# Fitting a nanobody to the strands of a phage tail tube protein

How does a binder grip a surface with few large side chains to wrap around? This site on a phage tail tube protein is mostly strands and short loops, rich in alanine, serine and glycine, with scattered charged and aromatic residues. A nanobody must bury that surface while satisfying its polar groups.

Target: MEILNIDGTALPAPSAYKVQLSDLDSSGTGRTEDGVLVRERVRGGVAKISVGWAALSTADCAKVLNATAPDSMTVQYFFGGVRTAKMYAGDRTADLKAARDGQAVWEVAVNLIEF

Starting nanobody: QVQLQESGGGLVQPGGSLRLSCAASGSDFSENSLGWYRQAPGKQREQVATIFDFGPPVYADSVKGRFTISRDNAKNTVYLQMNSLKPEDTAVYYCNAYRIDSDADISSSWGQGTQVTVSS

Folding the sequences together gives this model.
């Protein structure tokens, strides 16, 4: 099952995968001249994906880092079904855990944040 | 920090079966994703199977239909049932417990590995 696709590229299967959905409300809640409270929801269901890979090859590490490098991405992800959103990468880490016989083990973590 | 101990490896003939176990201790196991990885000499470590705290397991294409991952949270144990074993399944098998929070903070623990050898 492909959980995460960025700009048409399927990423390696993750080791951990978390999706948060949040509502975005206007900070400018106020009252009219008649005293009526105006509250405005800007958007519902704004997504944040935290995804990690415990052991990637160097090639797959590069694939993940390259896919998440653009300022904006079209991300297909799974959360109760396939969803699609425009996102940017927040924090990205790649940590070399082992290098032996020319074979590296990379631990990678990425946050993806919906616009 | 989760501490992990693998068991159940050994020598088996092609077509045989083995069941690997990975027992966890030292902290809360139920919120971790659990996985089996393998590494043969001269090859990259590869994901074999992962079981999340939600949703169905994920398998490498090379093992689909032959291997089954399962977890028993009451016993803090993850299992890998390996059927129809082939010589190319020969590797050291590692258990991993992995958790990521909403800020992409990682907790990752590896076992020491258990050898599986498939040979006539």
């Amino acid at each position: 099952m492909e959980i995460l696709n960025i700009d048409g590229t399927a990423l390696p299967a993750p080791s951990a995968y978390k999706v948060q959905l949040s509502d975005l409300d206007s900070s400018g809640t106020g009252r009219t001249e008649d005293g009526v409270l105006v509250r405005e929801r800007v958007r519902g269901g704004v997504a944040k994906i935290s995804v990690g890979w415990a052991a990637l090859s160097t090639a797959d590490c590069a694939k993940v880092l390259n896919a998440t490098a653009p300022d904006s991405m079209t991300v297909q992800y799974f959360f109760g079904g396939v969803r699609t959103a425009k996102m940017y990468a927040g924090d990205r880490t790649a940590d070399l855990k082992a290098a032996r016989d020319g074979q590296a083990v990379w631990e990678v973590a990425v946050n993806l944040i919906e616009f | 920090q989760v501490q992990l101990q693998e068991s159940g490896g050994g020598l088996v003939q092609p077509g045989g079966s083995l069941r690997l176990s990975c027992a966890a201790s030292g902290s809360d196991f139920s919120e971790n994703s659990l996985g089996w990885y393998r590494q043969a000499p001269g090859k990259q470590r590869e994901q074999v199977a992962t079981i999340f705290d939600f949703g169905p397991p994920v398998y490498a294409d090379s093992v689909k239909g032959r291997f089954t991952i399962s977890r028993d949270n009451a016993k803090n144990t993850v299992y890998l049932q390996m059927n129809s074993l082939k010589p190319e399944d020969t590797a050291v098998y590692y258990c991993n417990a992995y958790r990521i929070d909403s800020d992409a903070d990682i907790s990752s623990s590896w076992g020491q590995g258990t050898q599986v050898t498939v040979s006539s």

All structures and outcomes here come from computation, not experiment. Each round mutates the parent, the best design so far, and nanobody numbering is simply sequential.

## The CDR loops across the strands

Round 1 pairs Phe52Leu in CDR2 with Ala104Tyr in CDR3, and the variant is predicted to bind far less strongly. In the parent, Phe52 rests on target Ile3 and Ala16, while Ala104 only grazes the surface. The variant has no reliable pose, and either mutation could be responsible.

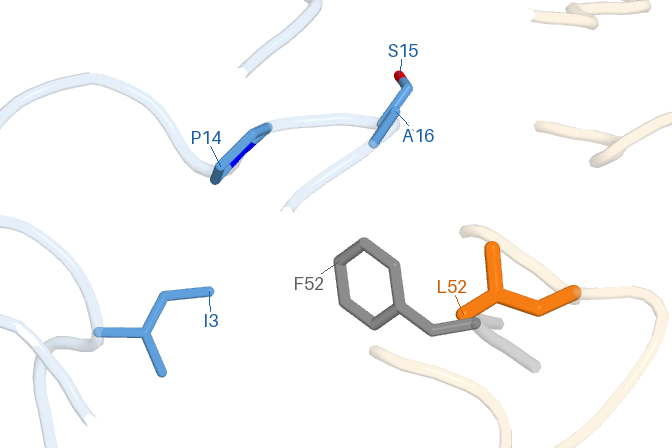
Phe52Leu near target Ile3, Pro14, Ser15 and Ala16, with the old side chain gray, the new one orange and the target blue. Here and below, any dashes link polar atoms that lie close in one sampled model; a bond that most other predictions lack is treated as absent in the text.

With Ser33Val in CDR1 and Asp101Gly in CDR3, round 2's binder is expected to hold the target much less firmly. Ser33 brushes target Ser15 and Ala16, and Asp101's backbone hydrogen-bonds to target Ser50. Glycine might loosen the loop, but no dependable pose emerges to check.

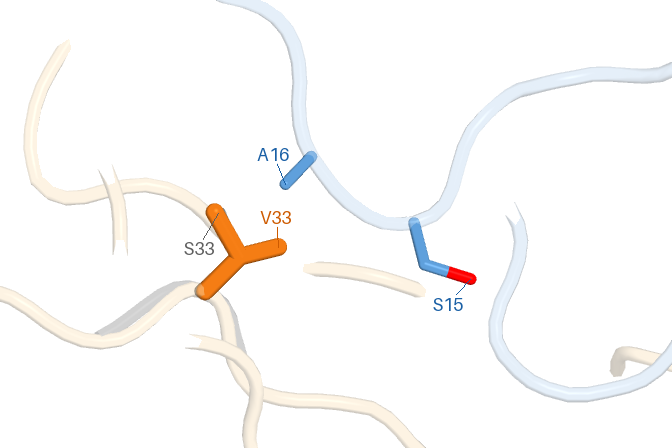
Ser33Val, laid onto the parent's pose, near target Ser15 and Ala16.

Grafting Tyr98Arg and Ser102Gly onto CDR3 in round 3 greatly loosens the predicted grip. Tyr98 covers target Ser15, Ala16, Gly52 to Ala54 and Glu107, while Ser102's backbone bonds to target Lys48 and Ser50. The new complex is uncertain, though a charge could sit poorly on that largely neutral patch.

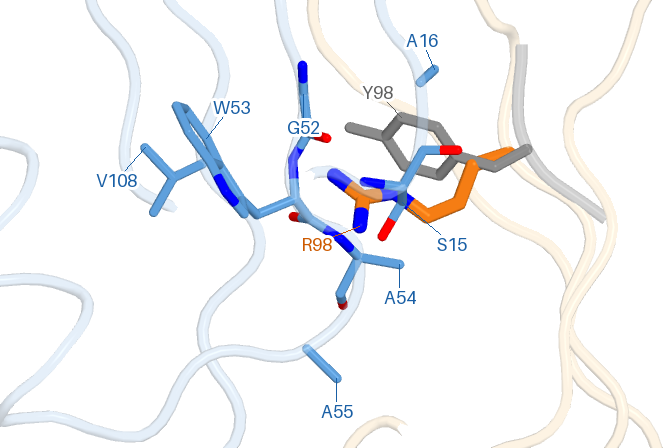
Tyr98Arg, laid onto the parent's pose, near target Ser15, Ala16 and Gly52 to Ala55.

Round 4's Ser102Asp and Ala104Pro variant is predicted to bind about as strongly as the parent. Position 102 trades its backbone bonds for a salt bridge to target Lys18, and Pro104 makes no lasting contact. Gains and losses may cancel.

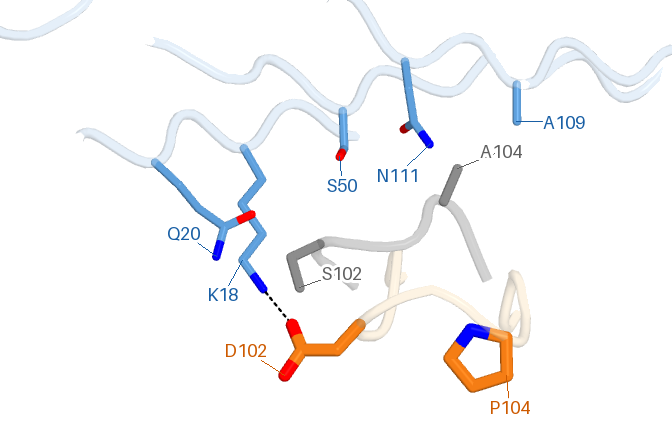
Ser102Asp and Ala104Pro near target Lys18, Gln20, Ser50, Ala109 and Asn111.

With Tyr98Phe and Asp103Phe in round 5, the binder is expected to hold far less firmly. The pair removes Tyr98's hydroxyl and the CDR3 charge that forms a salt bridge with target Lys48. No credible pose remains, and the effects cannot be separated.

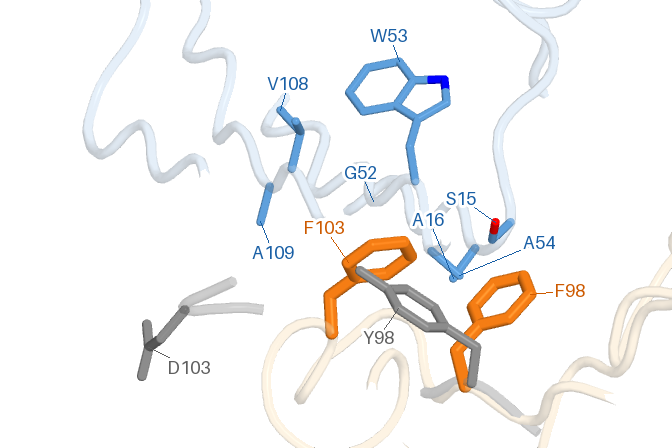
Tyr98Phe and Asp103Phe, laid onto the parent's pose, near target Ser15, Ala16 and Gly52 to Ala54.

## CDR2 and the target's N-terminal stretch

Round 6 introduces Pro56Ile, which sharply weakens the modelled grip. This CDR2 proline lies against target Met1, and the variant cannot be placed reliably. That small contact does not explain so large a loss.

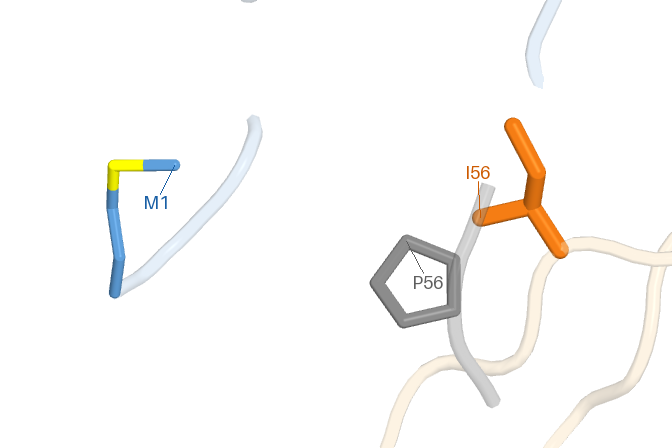
Pro56Ile near target Met1.

The Ile100Asp variant of round 7 is predicted to bind less strongly. In CDR3, Ile100 covers target Ala16, Ser50 and Val51, whereas aspartate touches Lys18 without a salt bridge. Asp101's backbone bond also disappears, suggesting that nonpolar packing here steadies the loop.

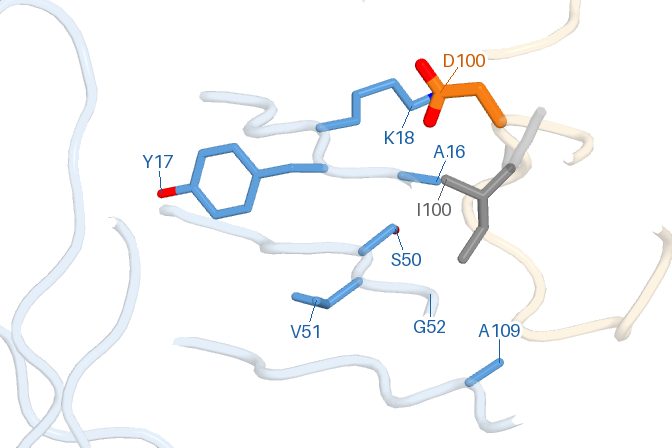
Ile100Asp near target Ala16 to Lys18 and Ser50 to Gly52.

With Phe52Tyr in round 8, the binder is predicted to hold more firmly. The ring keeps target Ile3 and Ala16, adds Pro14 and Ser15, and offers a hydroxyl that bonds to Pro14's backbone. This apparently outweighs the loss of backbone bonds from binder Asp101 and Ser102. The variant becomes the parent.

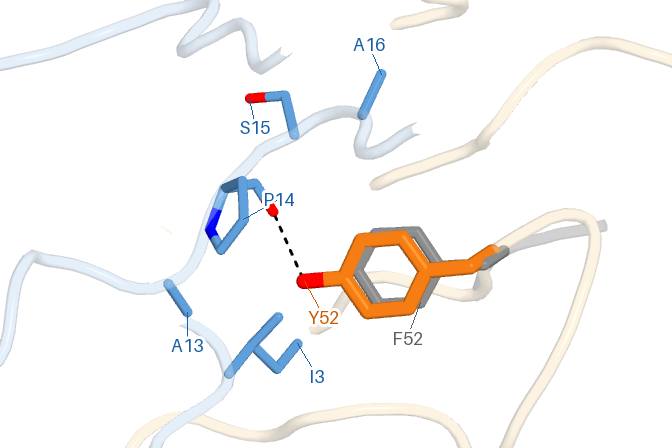
Phe52Tyr near target Ile3 and Ala13 to Ala16.

Adding Asp28Gly in CDR1 and Pro56Leu in round 9 greatly loosens the predicted grip. Neither position touches the target consistently in this parent, so contacts cannot explain why the pose becomes uncertain.

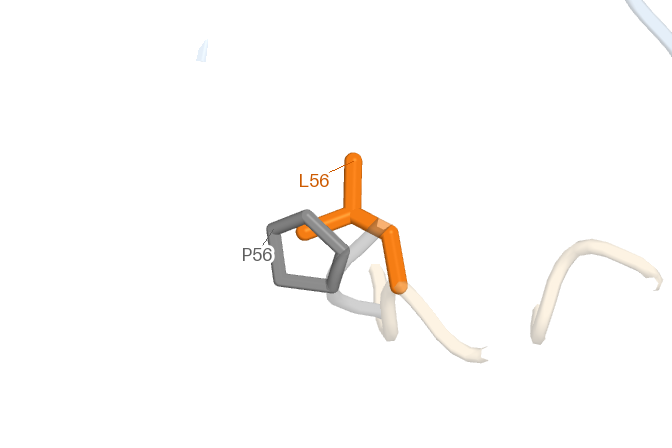
Pro56Leu, laid onto the parent's pose, with no target residue close enough to draw.

## The patch around target Ser15

Round 10's Phe54Leu and Tyr98Phe variant is predicted to bind about as well as the parent. In CDR2, Leu54 loses the ring's contact with target Tyr17. Phe98 keeps tyrosine's footprint except for Glu107, and binder Ser33 gains a bond to target Ser15's backbone. Tyr98's hydroxyl seems dispensable here.

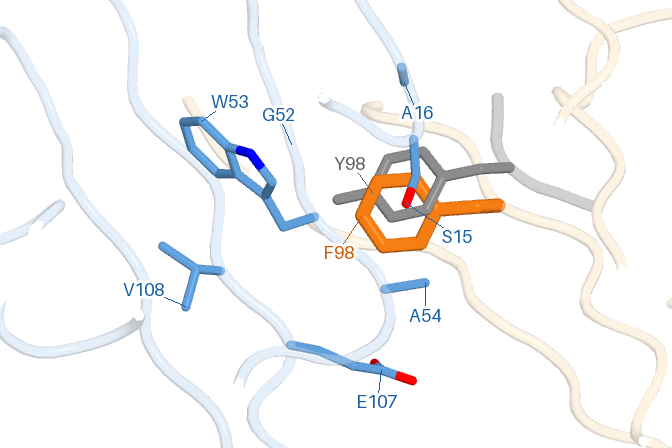
Tyr98Phe near target Ser15, Ala16, Gly52 to Ala54 and Glu107.

With Tyr98Ala and Ile106Leu in round 11, the binder is expected to hold more firmly. Ala98 touches only target Ser15, while Leu106, also in CDR3, keeps Glu107 and exchanges Ala109 for Gly52, which the tyrosine used to cover. Binder Ile100 reaches target Tyr17, and Asp101 regains its backbone bond. Removing the ring may let the loop settle closer, though neither mutation is tested alone here. Both carry forward.

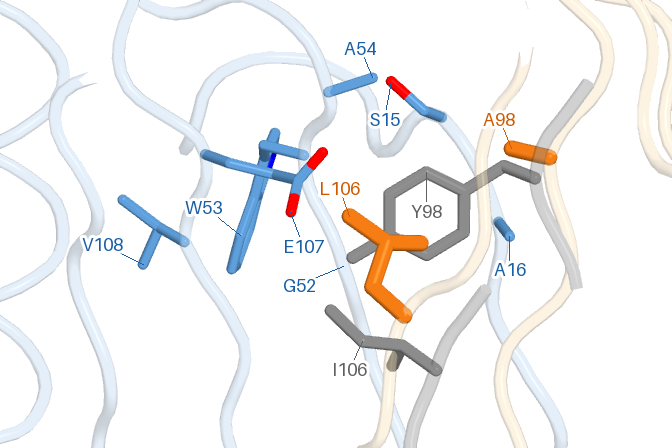
Tyr98Ala and Ile106Leu near target Ser15, Ala16, Gly52 to Ala54 and Glu107.

Grafting Tyr52Phe and Pro56Leu onto that parent in round 12 improves the predicted grip. Phe52 gives up the bond to target Pro14's backbone but still packs against Ile3, Pro14 and Tyr17, and framework Gln47 bonds to that backbone instead. Leu56 leaves target Met1 and keeps Phe78, a suitably nonpolar partner. Both mutations stay. Pro56Leu also appeared in round 9, so its effect may depend on the accompanying sequence.

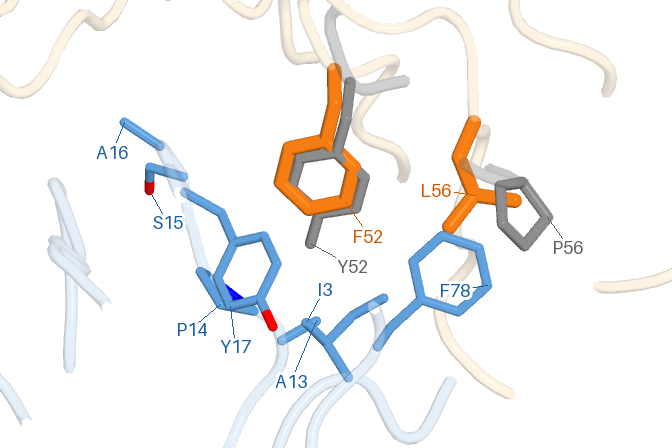
Tyr52Phe and Pro56Leu near target Ile3, Ala13 to Tyr17 and Phe78.

Round 13's Phe52Leu and Ile100Phe variant is predicted to bind far less strongly. Both parent side chains touch target Tyr17, with Ile100 also covering Ala16, Ser50 and Val51. No trustworthy pose emerges. As in round 1, leucine may underfill the ring's space, but Phe100 could also crowd the strands.

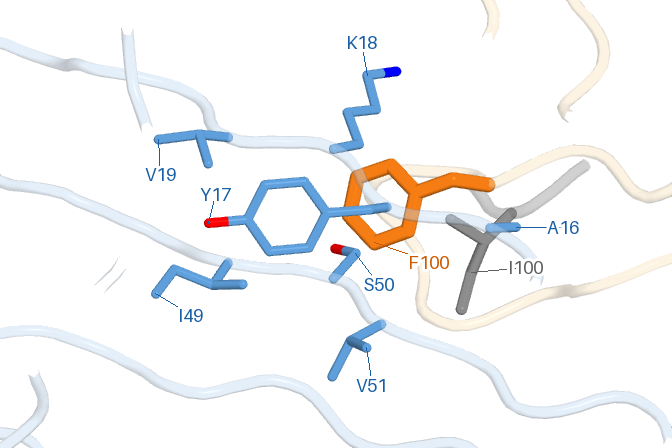
Ile100Phe, laid onto the parent's pose, near target Ala16 to Val19 and Ile49 to Val51.

## CDR3 between target Glu107 and Lys18

With Leu106Ile in round 14, the binder is predicted to hold about as firmly. Isoleucine keeps target Gly52 and Glu107 and adds Trp53 and Ala109, to no clear benefit. Either branched shape seems to fit, which hints that Tyr98Ala drove round 11's gain.

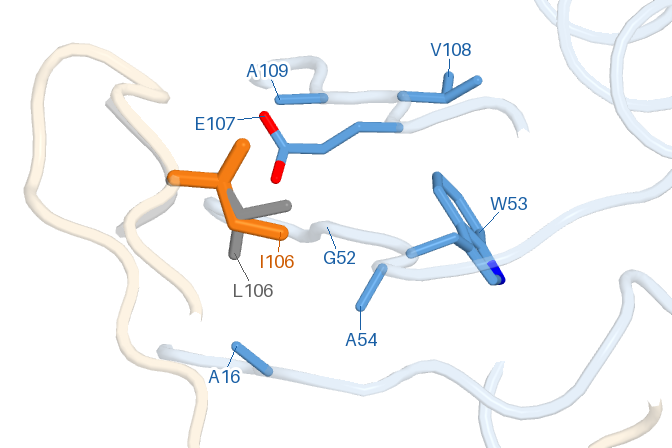
Leu106Ile near target Gly52 to Ala54 and Glu107 to Ala109.

Round 15's Ser108Asp leaves the modelled grip essentially unchanged. In CDR3, a hydrogen bond to target Glu107 gives way to neighbouring negative charges. That should be unfavorable, and the contacts do not explain the tolerance.

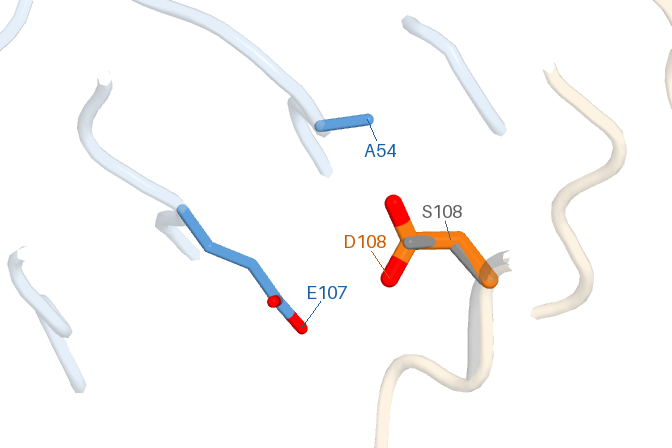
Ser108Asp near target Ala54 and Glu107.

The Ser102Asp variant of round 16 is expected to bind about as strongly too. It keeps the parent's backbone bonds to target Lys48 and Asn111 and adds a salt bridge to Lys18. Pairing charges may barely repay the cost of shedding their water.

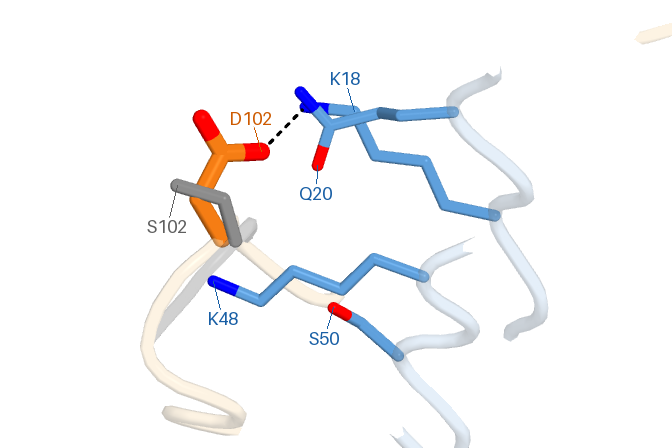
Ser102Asp near target Lys18, Gln20, Lys48 and Ser50.

## Side chains facing target Ser15 to Tyr17

With Ala98Val and Ile100Trp in round 17, the binder is expected to hold less firmly. Val98 shifts from target Ser15 to Ala16, and Trp100 gains Lys18 and Gly52 but loses Tyr17. Binder Asp103 pairs with target Lys48, yet Asp101 and Ser102 lose their backbone bonds. The added bulk may push CDR3 off the strands.

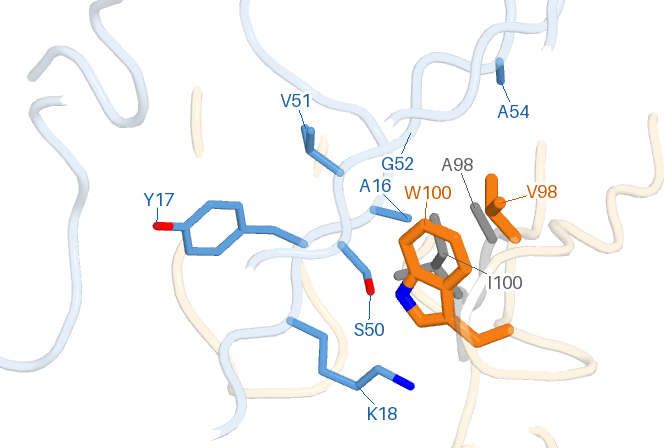
Ile100Trp and Ala98Val near target Ala16 to Lys18, Ser50 to Gly52 and Ala54.

Round 18's Phe52Thr greatly loosens the predicted grip, and no convincing pose remains. Small, polar threonine presumably cannot replace a ring spanning target Ile3, Pro14 and Tyr17.

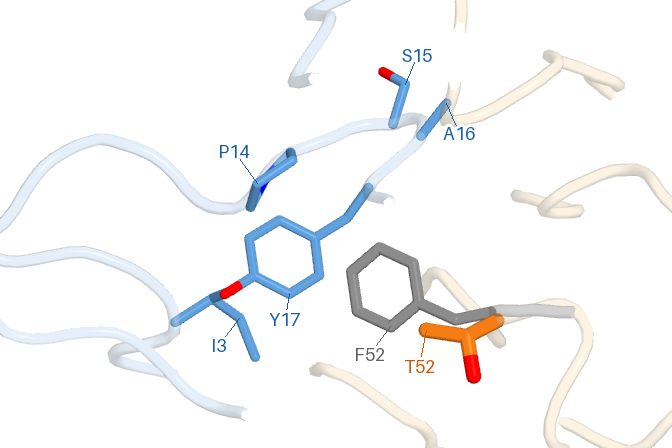
Phe52Thr, laid onto the parent's pose, near target Ile3 and Pro14 to Tyr17.

The Asn96Phe variant of round 19 is predicted to bind less strongly. At CDR3's base, asparagine only skims target Ser15 and Ala54, whereas phenylalanine presses on Ser15. Binder Gly42 loses its backbone bond to target Gln103 and Val58 loses target Ile3, suggesting that the ring shifts the nanobody.

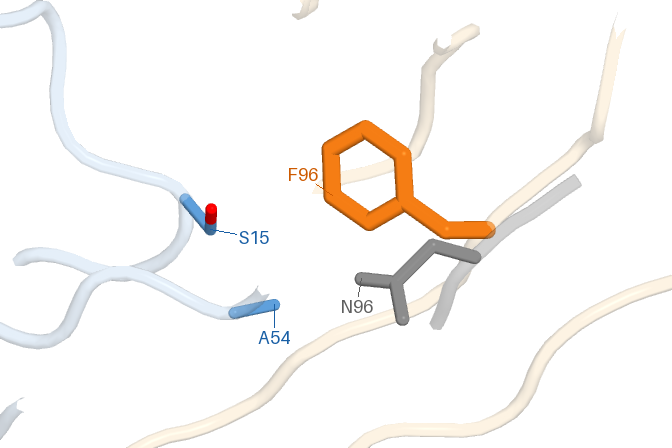
Asn96Phe near target Ser15 and Ala54.

## The whole interface

The best design is round 12's, which differs from the start by Pro56Leu, Tyr98Ala and Ile106Leu. It has a confidently modelled interface and is predicted to bind far more strongly than the starting nanobody.

Final nanobody: QVQLQESGGGLVQPGGSLRLSCAASGSDFSENSLGWYRQAPGKQREQVATIFDFGLPVYADSVKGRFTISRDNAKNTVYLQMNSLKPEDTAVYYCNAARIDSDADLSSSWGQGTQVTVSS

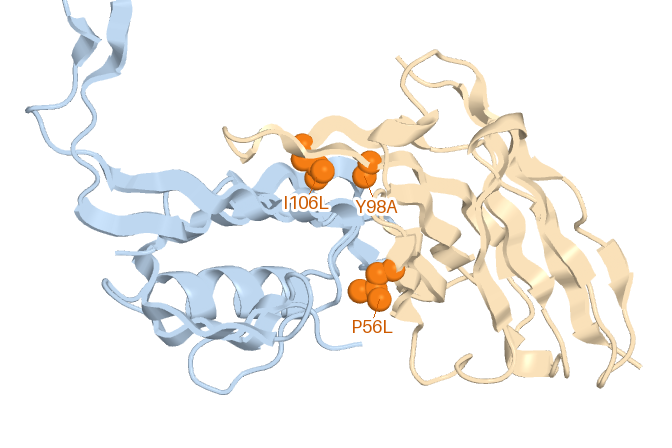
The final complex, with the target pale blue, the binder pale orange and side chains that differ from the start as orange spheres.

The predictions favor an aromatic ring at binder position 52, against target Ile3, Pro14 and Tyr17, with Leu56 on target Phe78 in this sequence context. In CDR3 they favor small alanine at 98, isoleucine at 100 over target Ala16, Tyr17, Ser50 and Val51, and leucine or isoleucine at 106. The backbone at 101 and 102 bonds to the target's strands. Framework Tyr37, Gln44, Gln47 and Trp110, never mutated, add hydrogen bonds and packing around target Pro14, Ser15, Ala55 and Gln103.

The predictions disfavor threonine at 52, aspartate at 100, isoleucine at 56 and a ring at 96. Leucine at 52 and rings at 100 also look risky, though they appear only in pairs. Added negative charge at 102 or 108 brings no predicted gain. Overall, the models favor one ring beside the target's N-terminal stretch and a compact CDR3 lying close along its strands.